Side-chain swaps in a nanobody against a Calx-beta domain-containing protein

The target was a Calx-beta domain-containing protein from Flavobacteriaceae.

Target sequence: MRKTYRYRDLDFPVDDATEVKLTVEFLSDGGIAETLIYRSIGNNPKISDSGTELIGTGAELRGKITICITEATNSNLNEDEIRVRYLLNDTLMVEHHNLKSEEINPTIILFLKFPMP

Starting nanobody, numbered sequentially along the chain: QVQLVEYGGGSVQAGGYLRLSCVASGSNFSNYIMGWYRQAPGKERELVASILDDGETIYADSVKGRFTISRDNAKNTVYLQMNSLKPEDTAVYYCAAYVPFSPRRIYWGQGTQVTVSS

Predicted starting complex, target first:
Amino acid sequence: MRKTYRYRDLDFPVDDATEVKLTVEFLSDGGIAETLIYRSIGNNPKISDSGTELIGTGAELRGKITICITEATNSNLNEDEIRVRYLLNDTLMVEHHNLKSEEINPTIILFLKFPMP
Amino acid sequence: QVQLVEYGGGSVQAGGYLRLSCVASGSNFSNYIMGWYRQAPGKERELVASILDDGETIYADSVKGRFTISRDNAKNTVYLQMNSLKPEDTAVYYCAAYVPFSPRRIYWGQGTQVTVSS
Repeated sequence: MRKTYRYRDLDFPVDDATEVKLTVEFLSDGGIAETLIYRSIGNNPKISDSGTELIGTGAELRGKITICITEATNSNLNEDEIRVRYLLNDTLMVEHHNLKSEEINPTIILFLKFPMP
Repeated sequence: QVQLVEYGGGSVQAGGYLRLSCVASGSNFSNYIMGWYRQAPGKERELVASILDDGETIYADSVKGRFTISRDNAKNTVYLQMNSLKPEDTAVYYCAAYVPFSPRRIYWGQGTQVTVSS
């Protein structure tokens, strides 16, 4: 039975003109992660394992829905956890950790908001 | 695998209301994250409302207070109640499902037209 880990109330204050980049750091060497940016406008870009994606400017993101969804696995028998870090413009927003004994195939959901500073 | 069919579109005068529904095929509907997108002519598709598997709802500011998303897991159905409609709400409305660990992850309906006249 798959478990979903939810991180709410993630506010990233940002000016209208400032670009926002999401960085995902997948720290489990024996696994695979696929992060999808389920957002209001355009396509829904993906990040495989670790990477950085420009998700928009403050003006483009403000008042709209931005949800980041990671589906991860870790089949490495020498590792007992899944660890993922999420940064917006080098600011750490979430440091996720779960034991594989709790869930080997977690879904991780971030609810991102972009208020005015 | 997952098929979505929208119902309830139509024409209405400004200040009116419409209720959209979307019926999903699939045995795991309660695990889906459901959403309503809309696309006006010449514009990109935008997500206006989403309802999570735990029932939490999220709205774009442009519709907050006027639109309500809900789900009935027994009927594999998601709804969008649209009140206080404005001409700028005129669009094709698409039901979307995020299906965890599926090949496409996001599945789309064919869309239903909503037209709001002044």

All structures here were modeled, and the effects on binding are estimates that no experiment has checked.

Trial 1. The starting nanobody, the first working design, received p.Asp53Glu, p.Tyr59Ile and p.Tyr98Phe. In CDR2, Asp53 had formed a salt bridge with target Arg6, and Tyr59 had grazed target Ile65. In CDR3, Tyr98 had rested on target Leu36 and Ile69 and hydrogen-bonded to Glu71. Predicted affinity fell sharply. No reliable complex emerged, so the cost of the longer acid or the missing hydroxyls could not be traced.

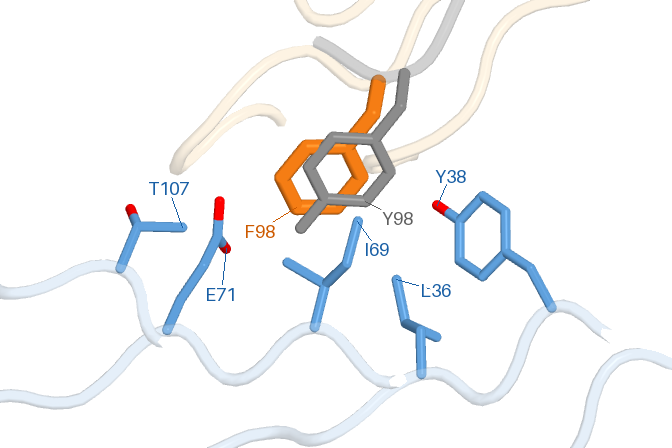
The p.Tyr98Phe swap near target Leu36, Ile69 and Glu71, with the old side chain gray, the new one orange and target residues blue. Dashes in these pictures mark polar contacts in a single prediction; a bond that most other predictions lack is treated as absent in the text.

Trial 2. Here p.Tyr98Phe came with p.Asp53Arg, reversing the charge facing target Arg6, and p.Ile33Val, shortening a CDR1 residue that had brushed target Tyr38, Ile69 and Ile109. The variant ranked far worse, and its placement was uncertain. Repulsion between arginines was a plausible contributor.

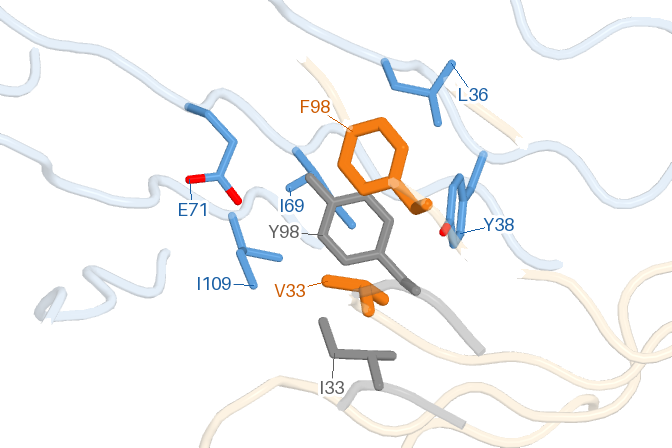
The p.Tyr98Phe and p.Ile33Val swaps beside target Tyr38, Ile69 and Ile109.

Trial 3. The swaps were p.Leu52Phe, at a CDR2 residue lying against target Phe111, and p.Arg104Gly, at a CDR3 residue with no lasting contact. Predicted binding was weaker. Phe52 reached target Arg6 as well as Phe111, but the nanobody shifted, and its framework Leu47 lost contact with target Tyr38 and a hydrogen bond to Ser40. Those losses may have outweighed the added packing.

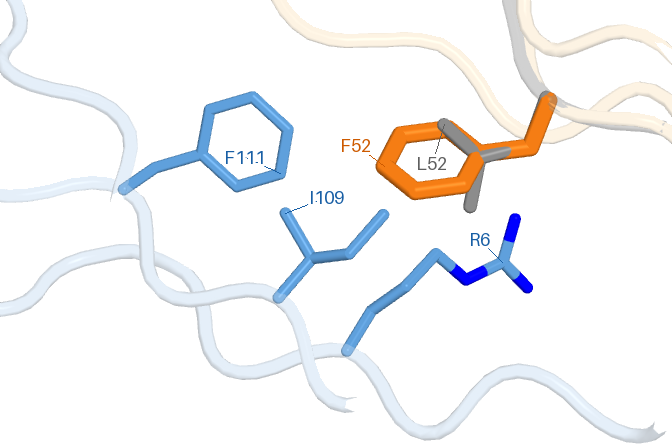
The p.Leu52Phe swap among target Arg6, Ile109 and Phe111.

Trial 4. This trial combined p.Leu52Asn, beside target Phe111, with p.Asp54Tyr and p.Phe101Leu. Asp54 in CDR2 had paired with target Arg6 and Arg8, while Phe101 in CDR3 had lain against target Arg2, Glu71 and Asn105. The set was predicted to be very harmful and gave no trustworthy structure. Removing a charge, a hydrophobic contact and a ring together was probably too much.

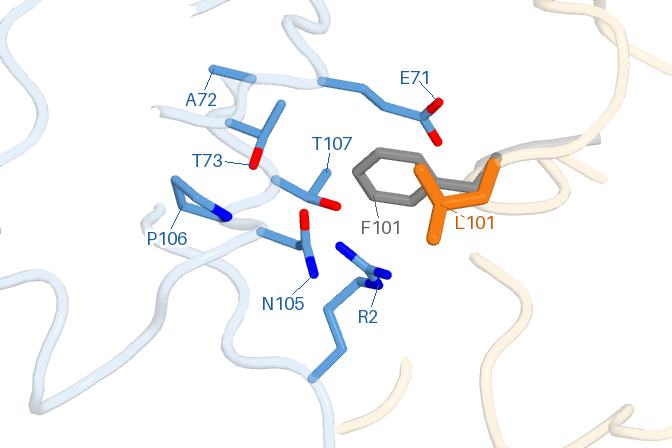
The p.Phe101Leu swap near target Arg2, Glu71 and Asn105.

Trial 5. Two CDR2 residues changed, through p.Glu56Gln and p.Ile58Phe. Glu56 had made a salt bridge to target Arg8, and Ile58 had sat on the target's hydrophobic patch of Ile65, Ile67 and Phe111. The pair ranked worse. Gln56 still hydrogen-bonded to Arg8, while Phe58 lost Ile67, perhaps because its ring fitted the patch poorly.

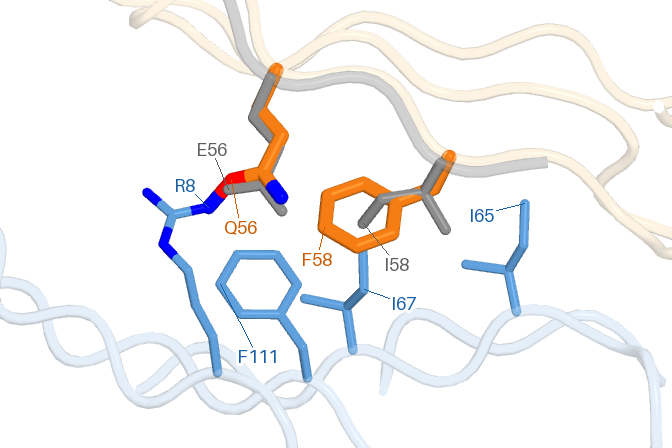
The p.Ile58Phe and p.Glu56Gln swaps facing target Arg8, Ile65, Ile67 and Phe111.

Trial 6. On the same patch came p.Ile58Leu, joined by p.Tyr59His and p.Val99Phe at residues that had only skimmed target Ile65 and Glu71, respectively. Predicted affinity fell. Leu58 kept the isoleucine's partners, His59 stayed marginal and Phe99 found no stable contact. The cost may have arisen elsewhere, since the bonds from binder Asp54 to target Arg8 and binder Tyr98 to target Glu71 disappeared.

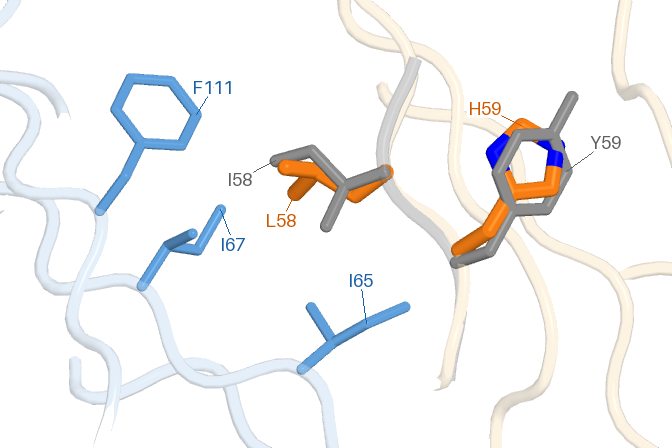
The p.Ile58Leu and p.Tyr59His swaps beside target Ile65, Ile67 and Phe111.

Trial 7. CDR3 took p.Tyr98Asn, p.Pro100Leu and p.Arg105Leu. Tyr98 had covered target Leu36 and Ile69, and Pro100 had grazed Glu71. Arg105 had paired with target Glu71 and hydrogen-bonded to the backbone of Glu34 and Ile69. The swaps were predicted to diminish binding. Leu100 reached Ile69, but Asn98 made only glancing contacts and Leu105 none that persisted. The loop had apparently lost more than it gained, and CDR2 also gave up salt bridges to target Arg6 and Arg8.

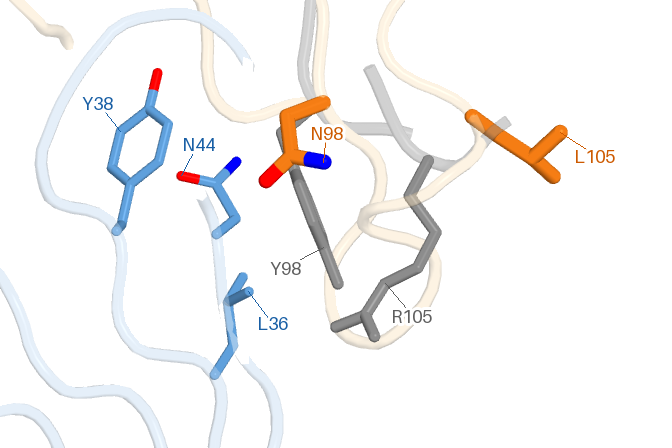
The p.Arg105Leu and p.Tyr98Asn swaps with target Leu36, Tyr38 and Asn44.

Trial 8. With p.Ile58Asp and p.Tyr98Gln, polar side chains replaced the residues covering target Ile67 and Ile69, respectively. This variant ranked worse. Asp58 found a salt bridge to target Lys113 but left Ile67 and Phe111, and Gln98 held only Leu36. Binder Arg105 also let go of target Glu71. The new ion pair seemingly could not repay these losses.

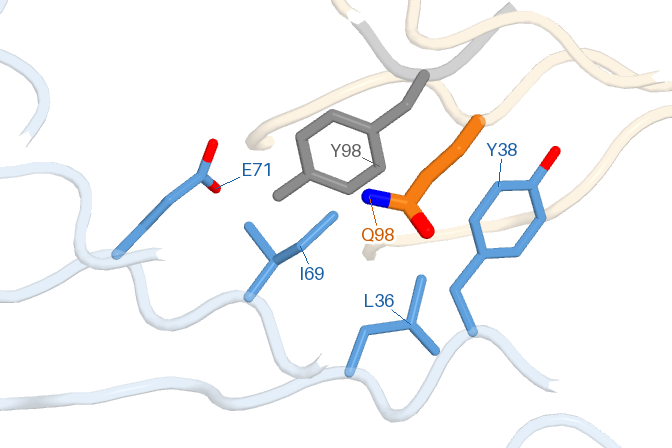
The p.Tyr98Gln swap near target Leu36, Ile69 and Glu71.

Trial 9. A single swap, p.Phe101Ile, replaced the residue that had lain against target Arg2, Glu71 and Asn105 and bonded to Glu71 through its backbone. It was predicted to be harmful. Ile101 made no lasting contact, suggesting that this site needed the reach or flat face of a ring and that hydrophobicity alone was insufficient.

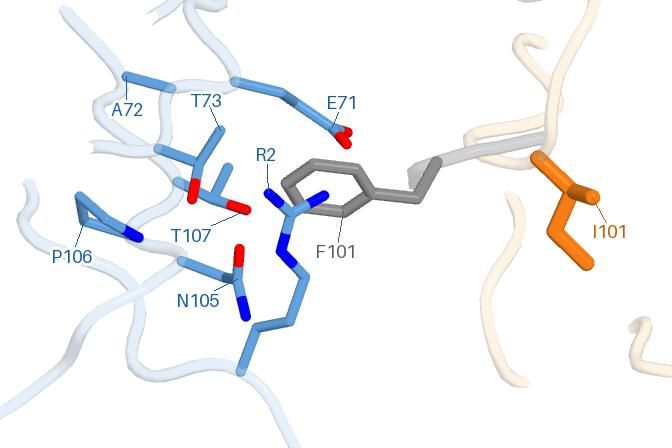
The p.Phe101Ile swap near target Arg2, Glu71 and Asn105.

Trial 10. The swaps were p.Ser50Tyr, p.Leu52Phe and p.Arg105Leu. Ser50 in CDR2 had brushed target Tyr38, Ile65 and Ile67, Leu52 had touched Phe111, and Arg105 had paired with Glu71. Predicted binding was weaker. Both new rings met target Phe111, and Leu105 lay on Leu36 and Glu71. However, the nanobody moved, loosening its Leu47 from target Tyr38 and Ser40, possibly to accommodate the extra bulk.

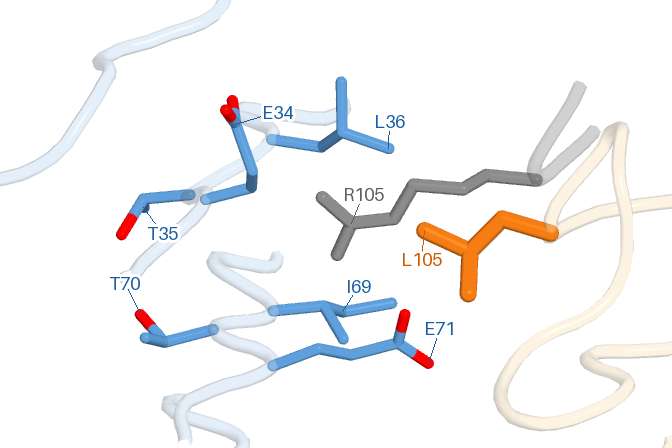
The p.Arg105Leu swap beside target Glu34, Leu36 and Glu71.

Trial 11. Together, p.Glu56Phe, p.Tyr98Gln and p.Arg105Pro removed the acid paired with target Arg8, the ring on Leu36 and Ile69, and the base paired with Glu71. Predicted affinity fell steeply, and the complex could not be placed with confidence. Proline may also have distorted CDR3, though no swap could be singled out.

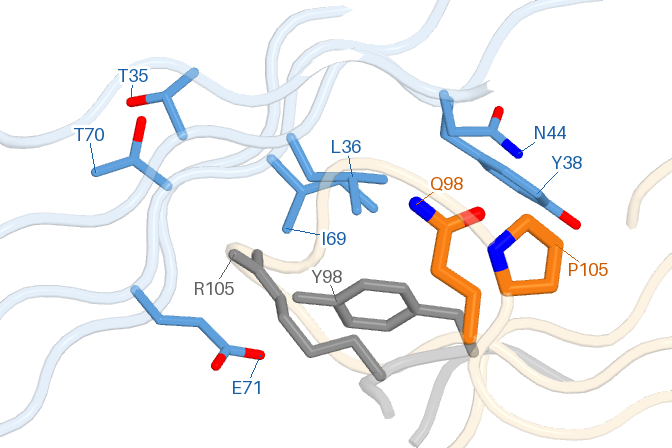
The p.Arg105Pro and p.Tyr98Gln swaps, overlaid on the working design's pose, near target Leu36, Ile69 and Glu71.

Trial 12. This set comprised p.Asp53Val, p.Tyr98Gly and p.Phe101Tyr, at residues that had engaged target Arg6, Leu36 and Arg2, respectively. It ranked far worse and yielded no dependable model. Losing both a salt bridge and a large side chain could have accounted for that, leaving the effect of the hydroxyl at 101 unknown.

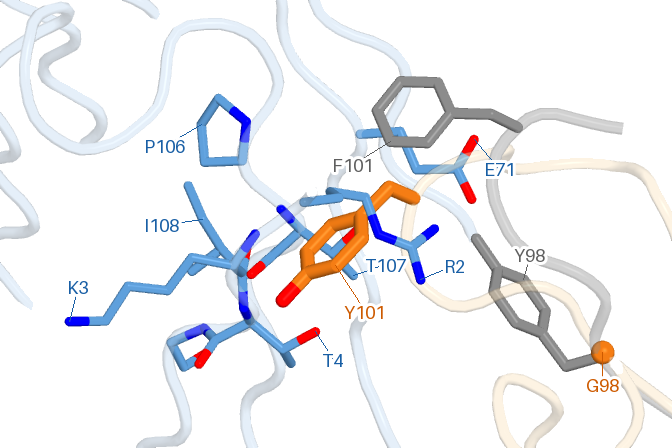
The p.Phe101Tyr and p.Tyr98Gly swaps, overlaid on the working design's pose, near target Arg2, Glu71 and Thr107.

Trial 13. Made alone, p.Asp53Arg reversed the charge that had paired with target Arg6. The swap was predicted to diminish binding. Arg53 paired with target Glu71 instead, while binder Leu52 came off target Phe111 and binder Asp54 stopped packing against Arg6. An acid here apparently helped keep CDR2 seated.

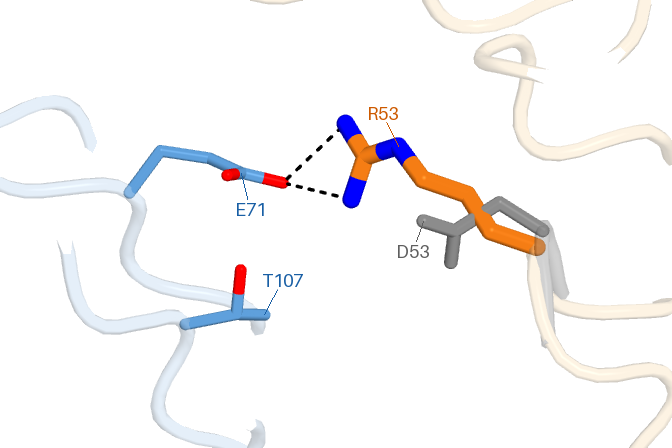
The p.Asp53Arg swap with target Glu71 and Thr107.

Trial 14. CDR3 received p.Tyr98Leu, p.Pro103Trp and p.Arg104Gly. Tyr98 had contacted target Leu36, Ile69 and Glu71, whereas Pro103 and Arg104 had no stable partners. Predicted affinity rose, and all three swaps entered the working design. Trp103 spread across target Ile32, Glu34, Glu71, Ala72 and Thr73, and its backbone and that of binder Ser102 hydrogen-bonded to Glu71. Leu98 settled on target Leu36 and Tyr38, and Gly104 made only light contact. Binder Arg105 lost its salt bridge, so that pairing was evidently dispensable here. The tryptophan's broad footprint was a likely source of the gain, although it was not tested alone.

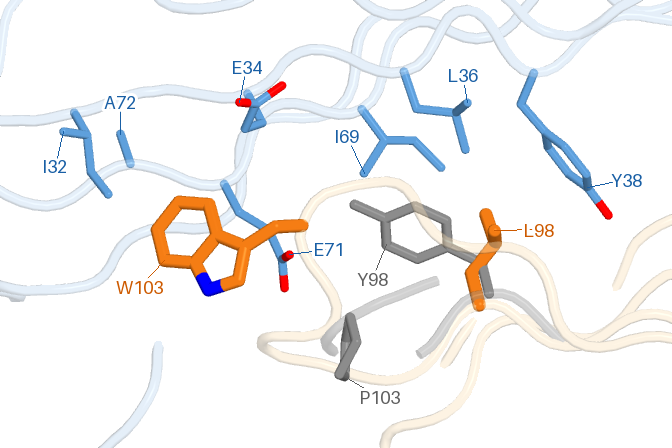
The p.Pro103Trp and p.Tyr98Leu swaps against target Ile32, Glu34, Leu36, Tyr38 and Glu71.

Trial 15. The lone swap was p.Leu52Phe, at a leucine now touching target Ile109 and Phe111. It was predicted to boost binding and was kept. Phe52 held both partners and added Ile67, probably filling the hydrophobic surface more completely. The same swap had been in the lower-ranked variants of trials 3 and 10, where the nanobody shifted, so its value may have depended on the remodeled CDR3.

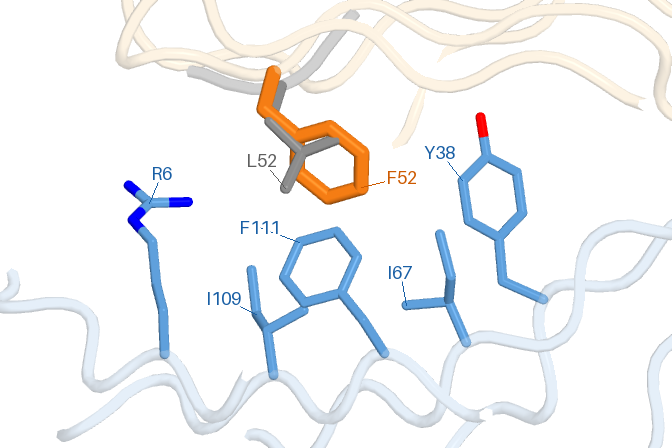
The p.Leu52Phe swap among target Ile67, Ile109 and Phe111.

Trial 16. The swaps were p.Ser50Tyr, p.Phe52Ala and p.Gly104Arg. Ser50 had by now hydrogen-bonded to target Tyr38, Phe52 had covered Ile67, Ile109 and Phe111, and Gly104 had lain near Leu36, Lys46 and Glu71. Predicted binding was much weaker. The nanobody shifted, with Tyr50 on target Ile67, Ala52 against Arg6, and Arg104 close to the like-charged Lys46. Binder Ile33 and Tyr37 both left target Tyr38. Lost packing and charge repulsion probably compounded each other.

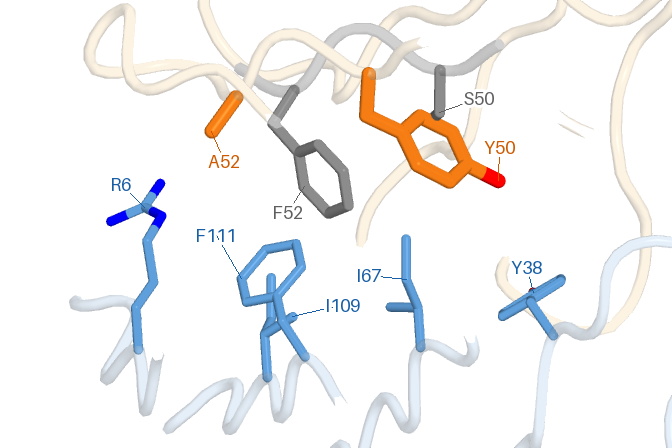
The p.Phe52Ala and p.Ser50Tyr swaps near target Tyr38, Ile67 and Phe111.

Trial 17. CDR2 took p.Glu56His and p.Ile58Pro. Glu56 had paired with target Arg8 and touched Phe111, and Ile58 had covered Ile65, Ile67 and Phe111. The variant ranked better and became the working design. His56 kept both partners, with a hydrogen bond replacing the salt bridge, while Pro58 retained only Ile67. These contacts did not explain the gain, though proline may have stiffened the backbone favorably.

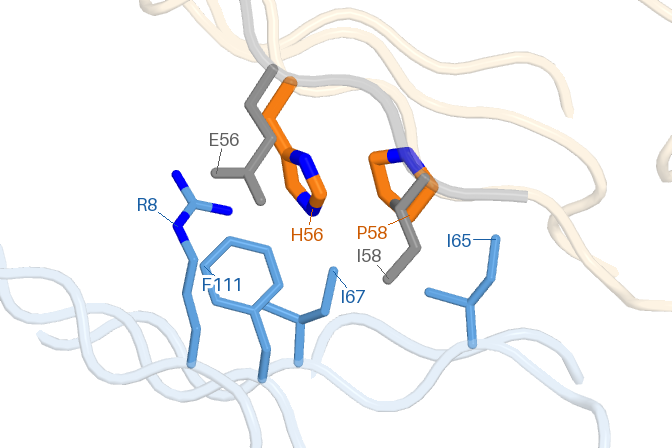
The p.Glu56His and p.Ile58Pro swaps facing target Arg8, Ile67 and Phe111.

Trial 18. This trial brought p.Gly35His, p.Pro100Tyr and p.Ser102Gln. Gly35 in CDR1 had grazed target Tyr38, Pro100 had grazed Glu71, and the Ser102 backbone had hydrogen-bonded to Glu71. The combination was predicted to be harmful. Tyr100 reached target Thr107, but Gln102 lost the hydrogen bond. His35 gained little, and binder Tyr37 and Leu47 came away from target Tyr38, which hinted at crowding.

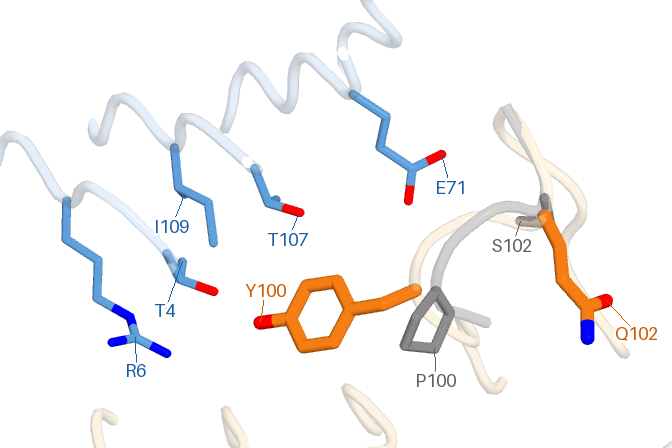
The p.Pro100Tyr and p.Ser102Gln swaps near target Glu71 and Thr107.

Trial 19. The swaps p.Leu98Glu and p.Trp103Phe replaced the leucine on target Leu36 and Tyr38 and the tryptophan spanning Ile32, Glu34 and Glu71 to Thr73. Predicted affinity fell sharply. Glu98 sat near the target's own acidic Glu71, and Phe103 kept only Glu34 and Glu71. Repulsion and the smaller ring probably both contributed.

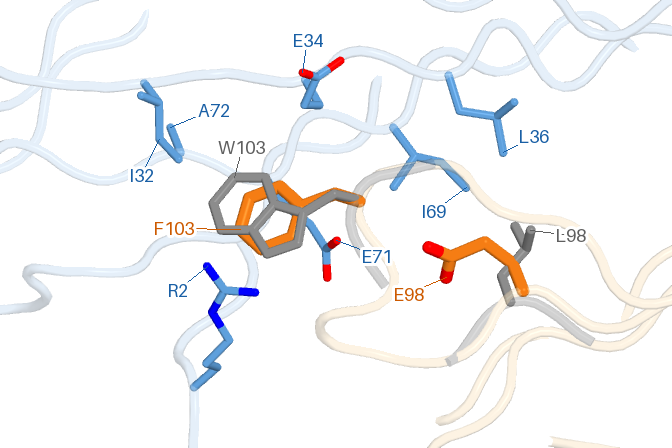
The p.Trp103Phe and p.Leu98Glu swaps beside target Ile32, Glu34, Leu36 and Glu71.

The best design overall came from trial 17 and carried p.Leu52Phe, p.Glu56His, p.Ile58Pro, p.Tyr98Leu, p.Pro103Trp and p.Arg104Gly. It ranked far better than the start, with a confidently modeled interface.

Final nanobody: QVQLVEYGGGSVQAGGYLRLSCVASGSNFSNYIMGWYRQAPGKERELVASIFDDGHTPYADSVKGRFTISRDNAKNTVYLQMNSLKPEDTAVYYCAALVPFSWGRIYWGQGTQVTVSS

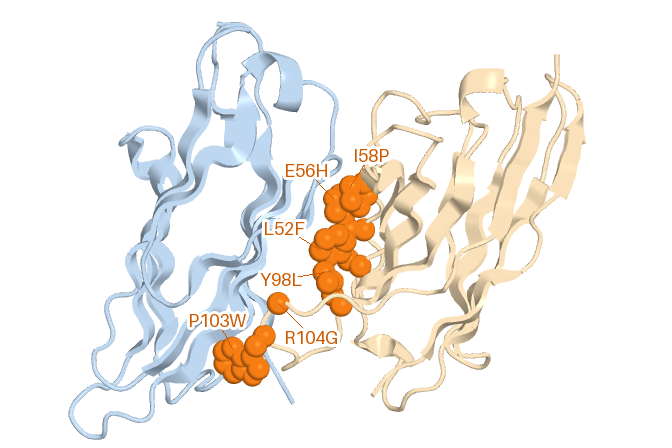
The whole final complex, with the target pale blue, the binder pale orange and the side chains that differ from the start as orange spheres.

The predictions favored hydrophobic cover for the target's exposed strands: phenylalanine at binder position 52 over Ile67, Ile109 and Phe111, leucine at 98 over Leu36 and Tyr38, and tryptophan at 103 between Ile32 and Thr73. They also favored a ring at 101, against target Arg2 and Asn105, with the backbone from 101 to 103 bonding to Glu71. Target Arg6 and Arg8 were best met by aspartates at 53 and 54, while histidine at 56 and proline at 58 helped as a pair. Binder Ile33, Tyr37, Leu47 and Ser50 surrounded target Tyr38, and variants that loosened this grip ranked worse.

The models argued against arginine at 53 and isoleucine at 101, each tested alone. Less certainly, because they came in combinations, they disfavored bulk at 35 and 50, a small residue at 52, a polar or acidic one at 98, and a positive charge at 104 facing target Lys46.